# Fitting a helical minibinder to a cyclophilin-like domain

The surface this binder covers is a patch of strands and loops, where hydrophobic and polar side chains lie among several arginines. It belongs to a cyclophilin-like domain-containing protein from Alphaproteobacteria. The 92-residue minibinder meets it mainly through helices 2 and 3.

Target sequence: MAQDRILISSEWGNVTAELADNAAVDALVRMLPITIGMRDHLRQEKTGNLPEALPEAPRQRDFSAGTLGLWGSDDFVIYYRSGRVPQPGIVILGTVTGDDSIFDCPGSIAVQLQRVR

Starting binder: GAIKYFRKALKLMGLDKKKKKALREALEAYLEDFEFLKKYPRYPAFHIVYRAREASGKEFPDEEFEEIVEYLAEFFKEASPEDVEEAIELLQ

The two are predicted to dock like this:
């Protein structure tokens, strides 16, 4: 019935995302709402540190535009281009269900993550 | 210096106009967060090889991908910003 979804809010705009189903996501949801500073990496992604490390979950190395990922244990990533990372890979936290291209720009941004519904 | 690793990577990868453009953009983006990315040399190395293969339509197999990545990781491990600027100029 209920789908875990979040709103990602910033001064550049807002998008929603549908969350994956894993232990890292469960822990992420329990800390919401949070605000994190995010900066641009490689014109591929925005990245920011979570206030707490997340538990391990399966990782993969490939990602597509719109992916929400976890690098390490506490680097929250919004990918706005498809790509690949080295081992150990990223945990997939979810997928943006709107216009992820609002993050396809240089610079840093404060982002609020909050549960929807 | 560090540029020798970058030249080796280029030799293995082969270049064309699309790859040159992709690599220049990737190196410029690397410099935008140099202080953080220099700590993780394999991350930008994967990014660059991925962008080059994407530009050329995946012309080389995974084994060659990994070999090129290792040379680029050595480059990023040792490169100063000036070395990266030199690498960008090689792609002009």

Every structure and outcome here comes from computation, not measurement. Each design carries one new binder mutation and is compared with the best design so far.

## Y43N

What happens when Y43N puts asparagine in place of a helix 3 tyrosine? Predicted affinity decreases, and Y43 stays.

The tyrosine rests against target L42, E45, W71 and V85 and hydrogen-bonds to E45 and Y79. The variant cannot be placed reliably, but asparagine is probably too small to do both jobs.

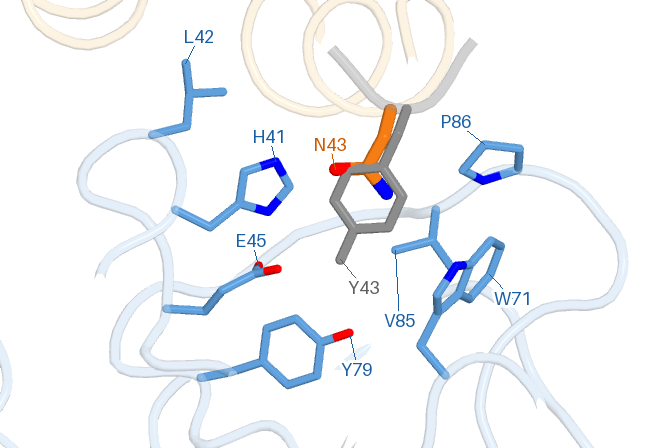
Y43N, with the old side chain in gray, the new one in orange, and target residues including L42, E45, W71 and Y79 in blue. Throughout, dashed lines are the polar contacts of just the one model drawn; a bond that most other predictions lack is treated as absent in the text.

## D62E

How does D62E, which lengthens an acid on helix 4, fare? It increases predicted affinity and is carried forward.

Aspartate only grazes target R84, and glutamate has no stable contact. Binder R53 is no longer close to R84, which may ease repulsion, but the new side chain's own contacts do not explain the gain.

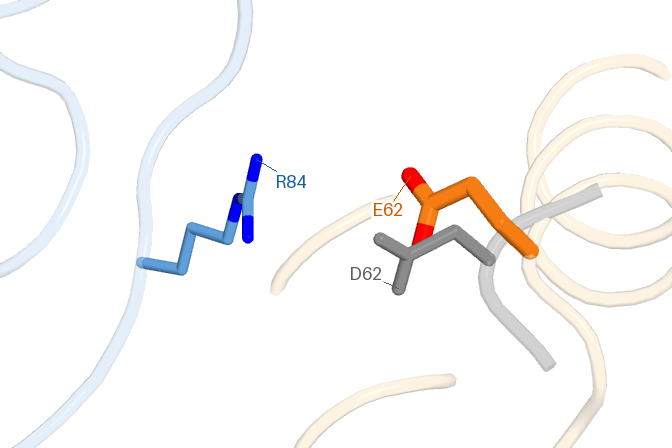
D62E beside target R84.

## R51Y

What does R51Y do on helix 3? Predicted affinity decreases sharply, so arginine remains.

R51 hydrogen-bonds to target Q44 and the S82 backbone, and lies against R81 despite their shared charge. Tyrosine yields no dependable binding geometry, perhaps because its rigid ring cannot reproduce arginine's flexible reach and multiple hydrogen-bond donors.

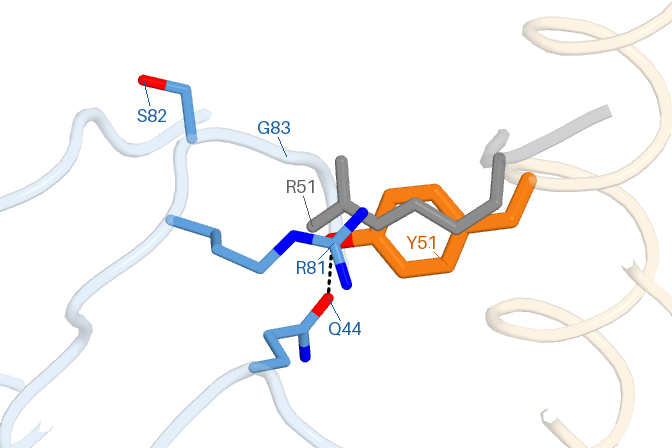
R51Y with target Q44, R81, S82 and G83.

## E66R

And a charge reversal on helix 4, E66R? The result is a large decrease in predicted affinity, and the mutation is dropped.

Neither residue holds a steady target contact in this comparison. E66 does pair with target R61 in the starting design, so a positive charge here may be repelled.

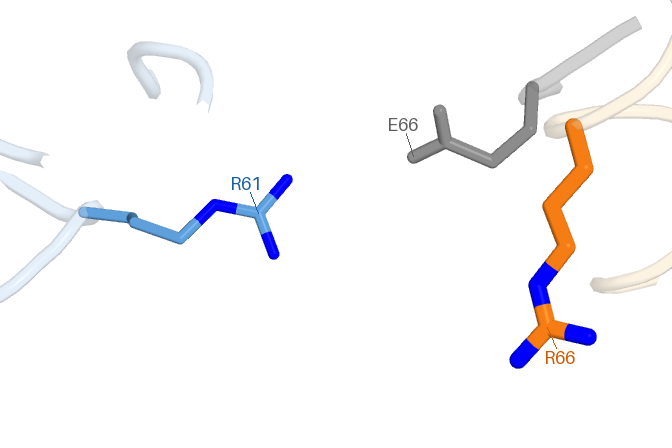
E66R and target R61.

## F36D

What comes of trading a helix 2 ring for an acid with F36D? Predicted affinity increases, and F36D joins D62E in the best design so far.

Phenylalanine simply leans on target H41. Aspartate keeps that contact, adds a hydrogen bond to H41 and forms a salt bridge with target R39, taking over both bonds from binder D33. A small acid seems to suit these polar neighbors. Elsewhere, binder E62 gains a salt bridge to target R84, while binder R53 is again near that arginine.

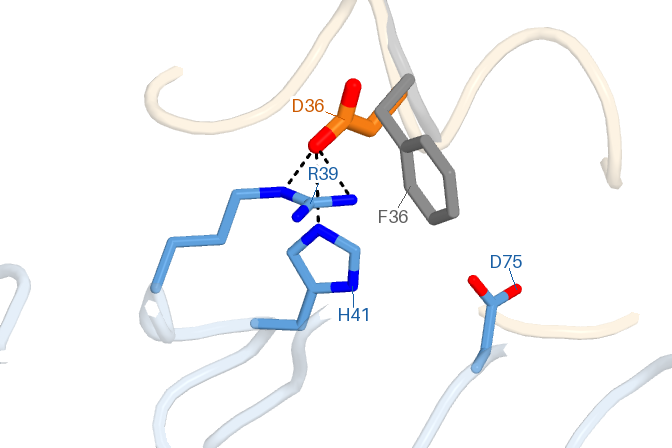
F36D with target R39, H41 and D75.

## R42E

How does the charge swap R42E play out on helix 3? It decreases predicted affinity and is set aside.

Both side chains touch target P86. The salt bridge from binder E54 to target R81 disappears, so the cost may be indirect.

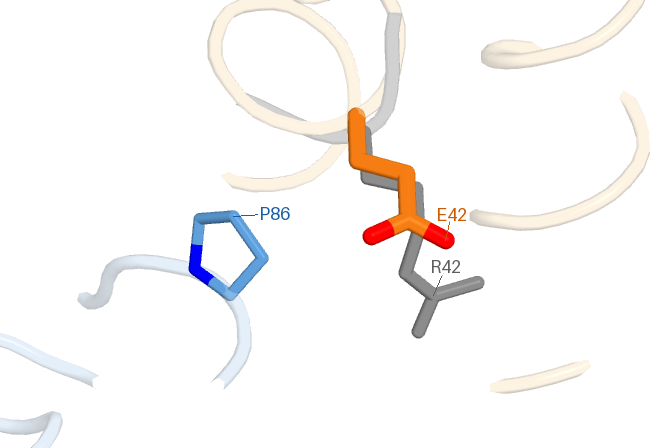
R42E next to target P86.

## L37I

Does L37I, which moves a side-chain branch on helix 2, make a difference? Predicted affinity decreases, and leucine is kept.

Leucine sits against target H41 and L42, whereas isoleucine only brushes L42. Binder H47 also loses its packing and backbone hydrogen bond with L42. New contacts from binder A29, Y30 and Y43 apparently do not compensate.

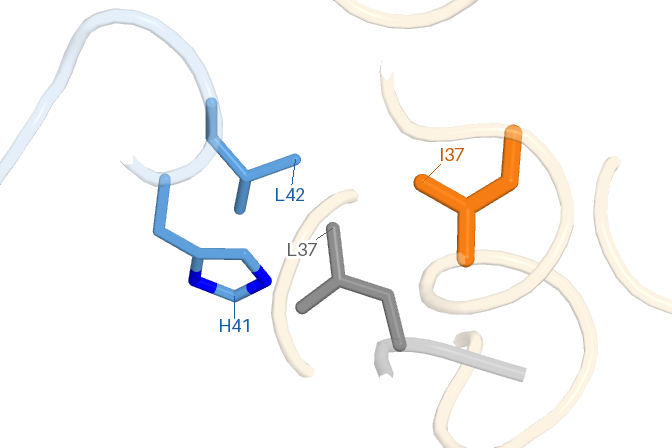
L37I with target H41 and L42.

## R42F

What about an aromatic ring on helix 3, through R42F? Predicted affinity decreases steeply, leaving R42 in place.

Phenylalanine keeps the contact with target P86, while binder E62 loses its salt bridge to target R84. Since arginine, glutamate and phenylalanine all touch P86, that contact cannot explain their ranking.

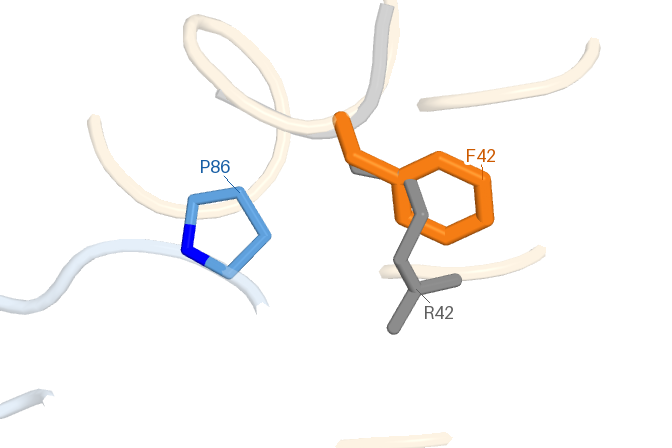
R42F beside target P86.

## D36N

What follows when D36N turns the helix 2 acid into an amide? A large decrease in predicted affinity follows, so D36 stays.

Neutral asparagine barely reaches target R39, giving up aspartate's salt bridge and its contacts with H41. Binder H47 and R51 also lose their hydrogen bonds to the target backbone. Charge is probably part of what this position needs.

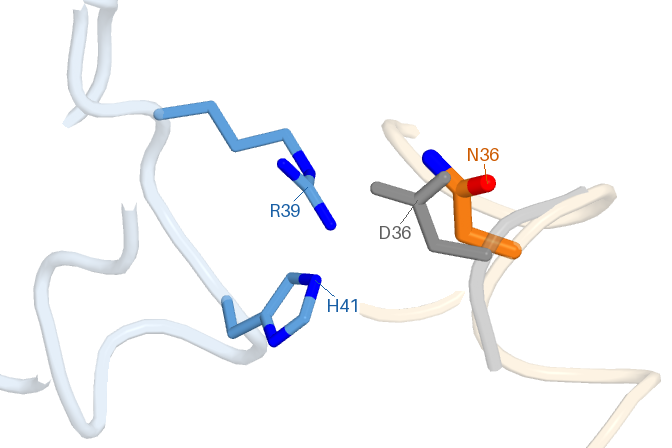
D36N with target R39 and H41.

## D36E

How does a longer acid, D36E, compare? Predicted affinity again decreases greatly, and aspartate is retained.

Glutamate preserves the salt bridge with target R39 but loses H41, which now hydrogen-bonds to binder D33. Binder E54 also loses its bridge to target R81. The site appears to favor aspartate's length as well as its charge.

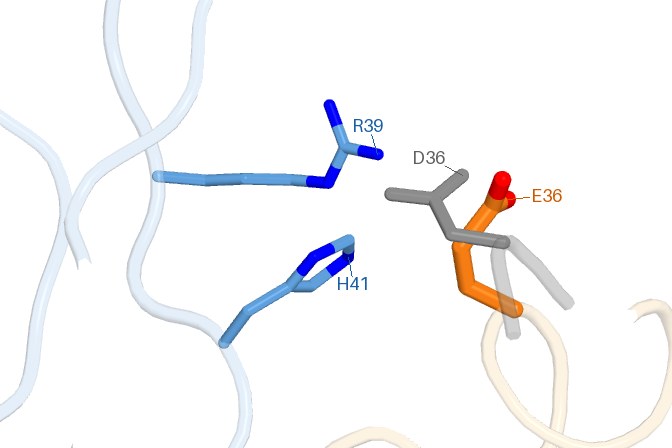
D36E alongside target R39 and H41.

## L37T

What is the effect of L37T, a smaller, polar residue on helix 2? It sharply decreases predicted affinity and is not kept.

Threonine exchanges leucine's packing against target H41 and L42 for a hydrogen bond to H41, and binder D36 loses its H41 contacts. Like isoleucine, threonine branches next to the backbone, which may sit poorly in this helix.

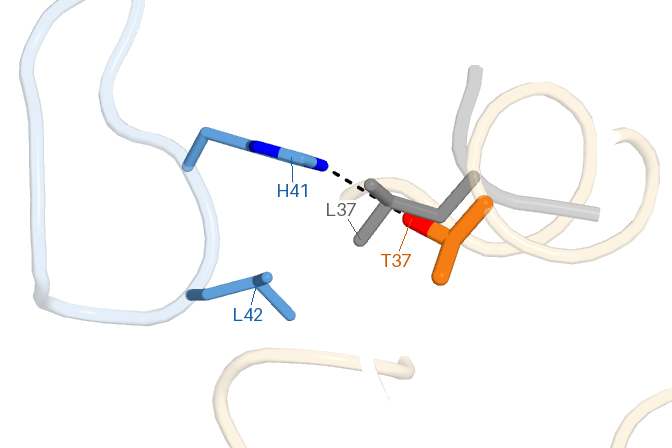
L37T near target H41 and L42.

## Y50N

Where does Y50N, on helix 3, leave the design? Predicted affinity decreases by a wide margin, so tyrosine stays.

Y50 lies across the target loop at S82, G83 and R84. Asparagine touches G83 and hydrogen-bonds to Q44 and the R84 backbone, while other contacts rearrange. The added bonds seem a poor substitute for the broad ring.

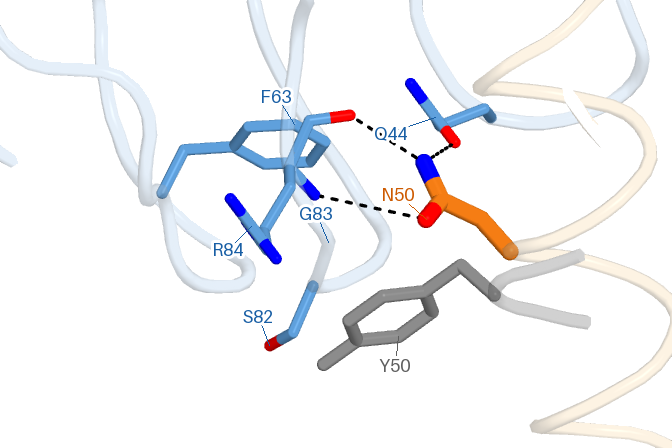
Y50N with target residues including Q44, S82, G83 and R84.

## R51S

What if R51S shortens this helix 3 side chain? There is a steep decrease in predicted affinity, and R51 is kept.

The variant's placement is uncertain. Serine is probably too short to bridge target Q44 and the S82 backbone as arginine does. With tyrosine also disfavored, both reach and hydrogen bonding appear to matter.

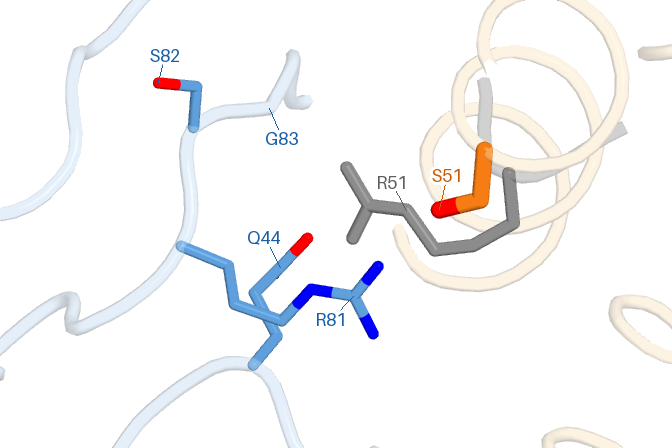
R51S laid onto the earlier design's pose, with target Q44, R81, S82 and G83.

## L37S

How does helix 2 respond to L37S? Predicted affinity is essentially unchanged, and the best design so far keeps leucine.

Serine only skims target H41 and L42. Binder D36 loses H41, but binder D33 gains bonds to target R39 and H41, possibly compensating. Leucine's packing thus looks dispensable, and the trouble with isoleucine and threonine may lie in their branching.

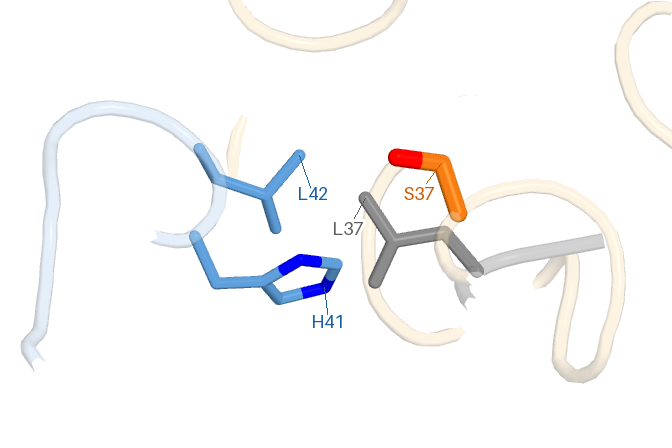
L37S with target H41 and L42.

## H47L

What does the hydrophobic swap H47L bring to helix 3? It brings a large decrease in predicted affinity, and histidine remains.

H47 nestles against target L42 and Q44 and hydrogen-bonds to the L42 backbone. Leucine's side chain cannot make that bond, a plausible cause, although the variant has no trustworthy pose to confirm it.

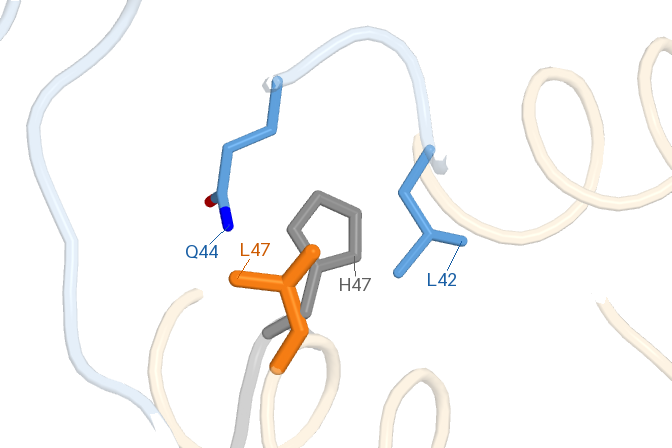
H47L beside target L42 and Q44.

## Y50Q

How does a longer amide on helix 3 fare in Y50Q? Predicted affinity decreases sharply, and Y50 stays.

No reliable bound arrangement emerges. Two amides now rank far below tyrosine, suggesting that the target loop from S82 to R84 favors a broad, flat partner.

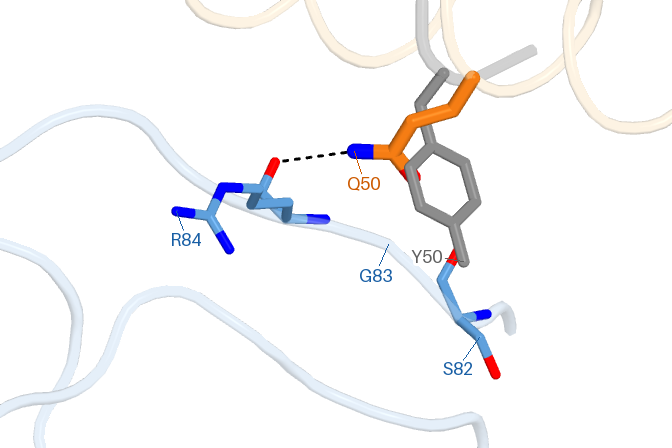
Y50Q with target S82, G83 and R84.

## E66D

Does shortening a helix 4 acid with E66D change anything? Predicted affinity decreases, so glutamate is retained.

In the best design so far, E66 forms a salt bridge with target R61. Aspartate makes no lasting contact, probably for lack of reach, and binder H47 loses its packing against target Q44.

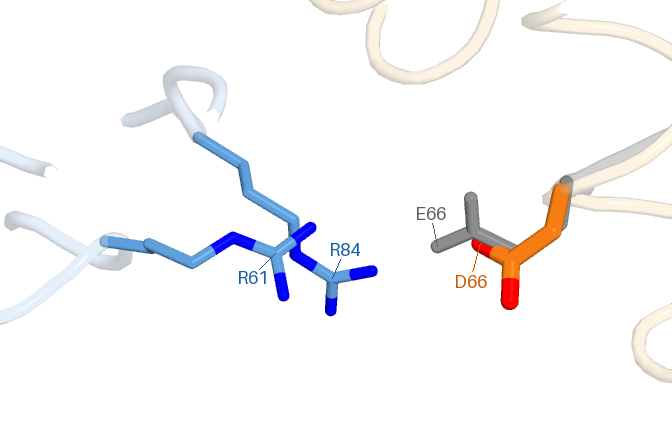
E66D with target R61 and R84.

## R53E

What does reversing a helix 3 charge with R53E do? Predicted affinity increases, and the mutation is kept.

R53 sits near the likewise positive target R84. Glutamate makes no steady target contact, so the gain likely comes from removing repulsion.

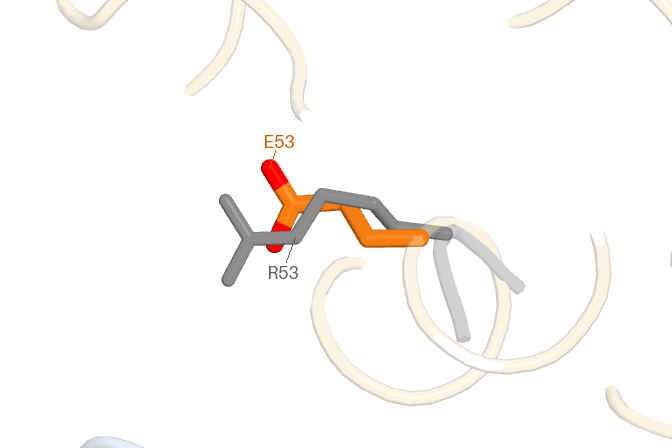
R53E, with no target residue close enough to be drawn.

## D62E, F36D and R53E together

The best design overall combines these three mutations, with a large increase in predicted affinity over the start and a confidently modelled interface.

Final binder: GAIKYFRKALKLMGLDKKKKKALREALEAYLEDFEDLKKYPRYPAFHIVYRAEEASGKEFPEEEFEEIVEYLAEFFKEASPEDVEEAIELLQ

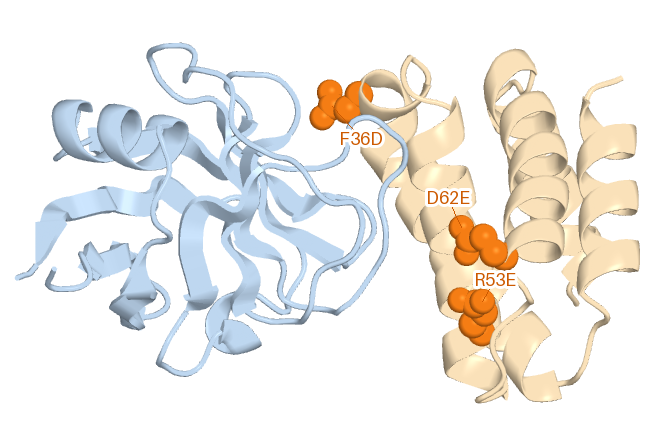
The final complex, with the target in pale blue, the binder in pale orange, and the side chains from F36D, R53E and D62E as orange spheres.

## What this target wants

The predictions favor an interface built on helix 3. Binder Y43 supplies a ring and a hydroxyl for the patch around target E45, W71 and Y79, while binder Y50 covers the target's S82–R84 loop. Binder H47 and R51 combine packing with hydrogen bonds to the target backbone. Binder F46 also packs here, though it is never varied.

Around that core, the predictions favor acids of particular lengths facing target arginines: aspartate at binder position 36, and glutamate at 62 and 66. They also prefer glutamate to arginine at 53. Negative charge does not help everywhere, since arginine ranks best of the residues tried at 42.

The changes they disfavor are swapping either interface tyrosine for an amide, removing the hydrogen-bonding groups of H47 or R51, neutralizing or lengthening D36, and putting isoleucine or threonine at position 37.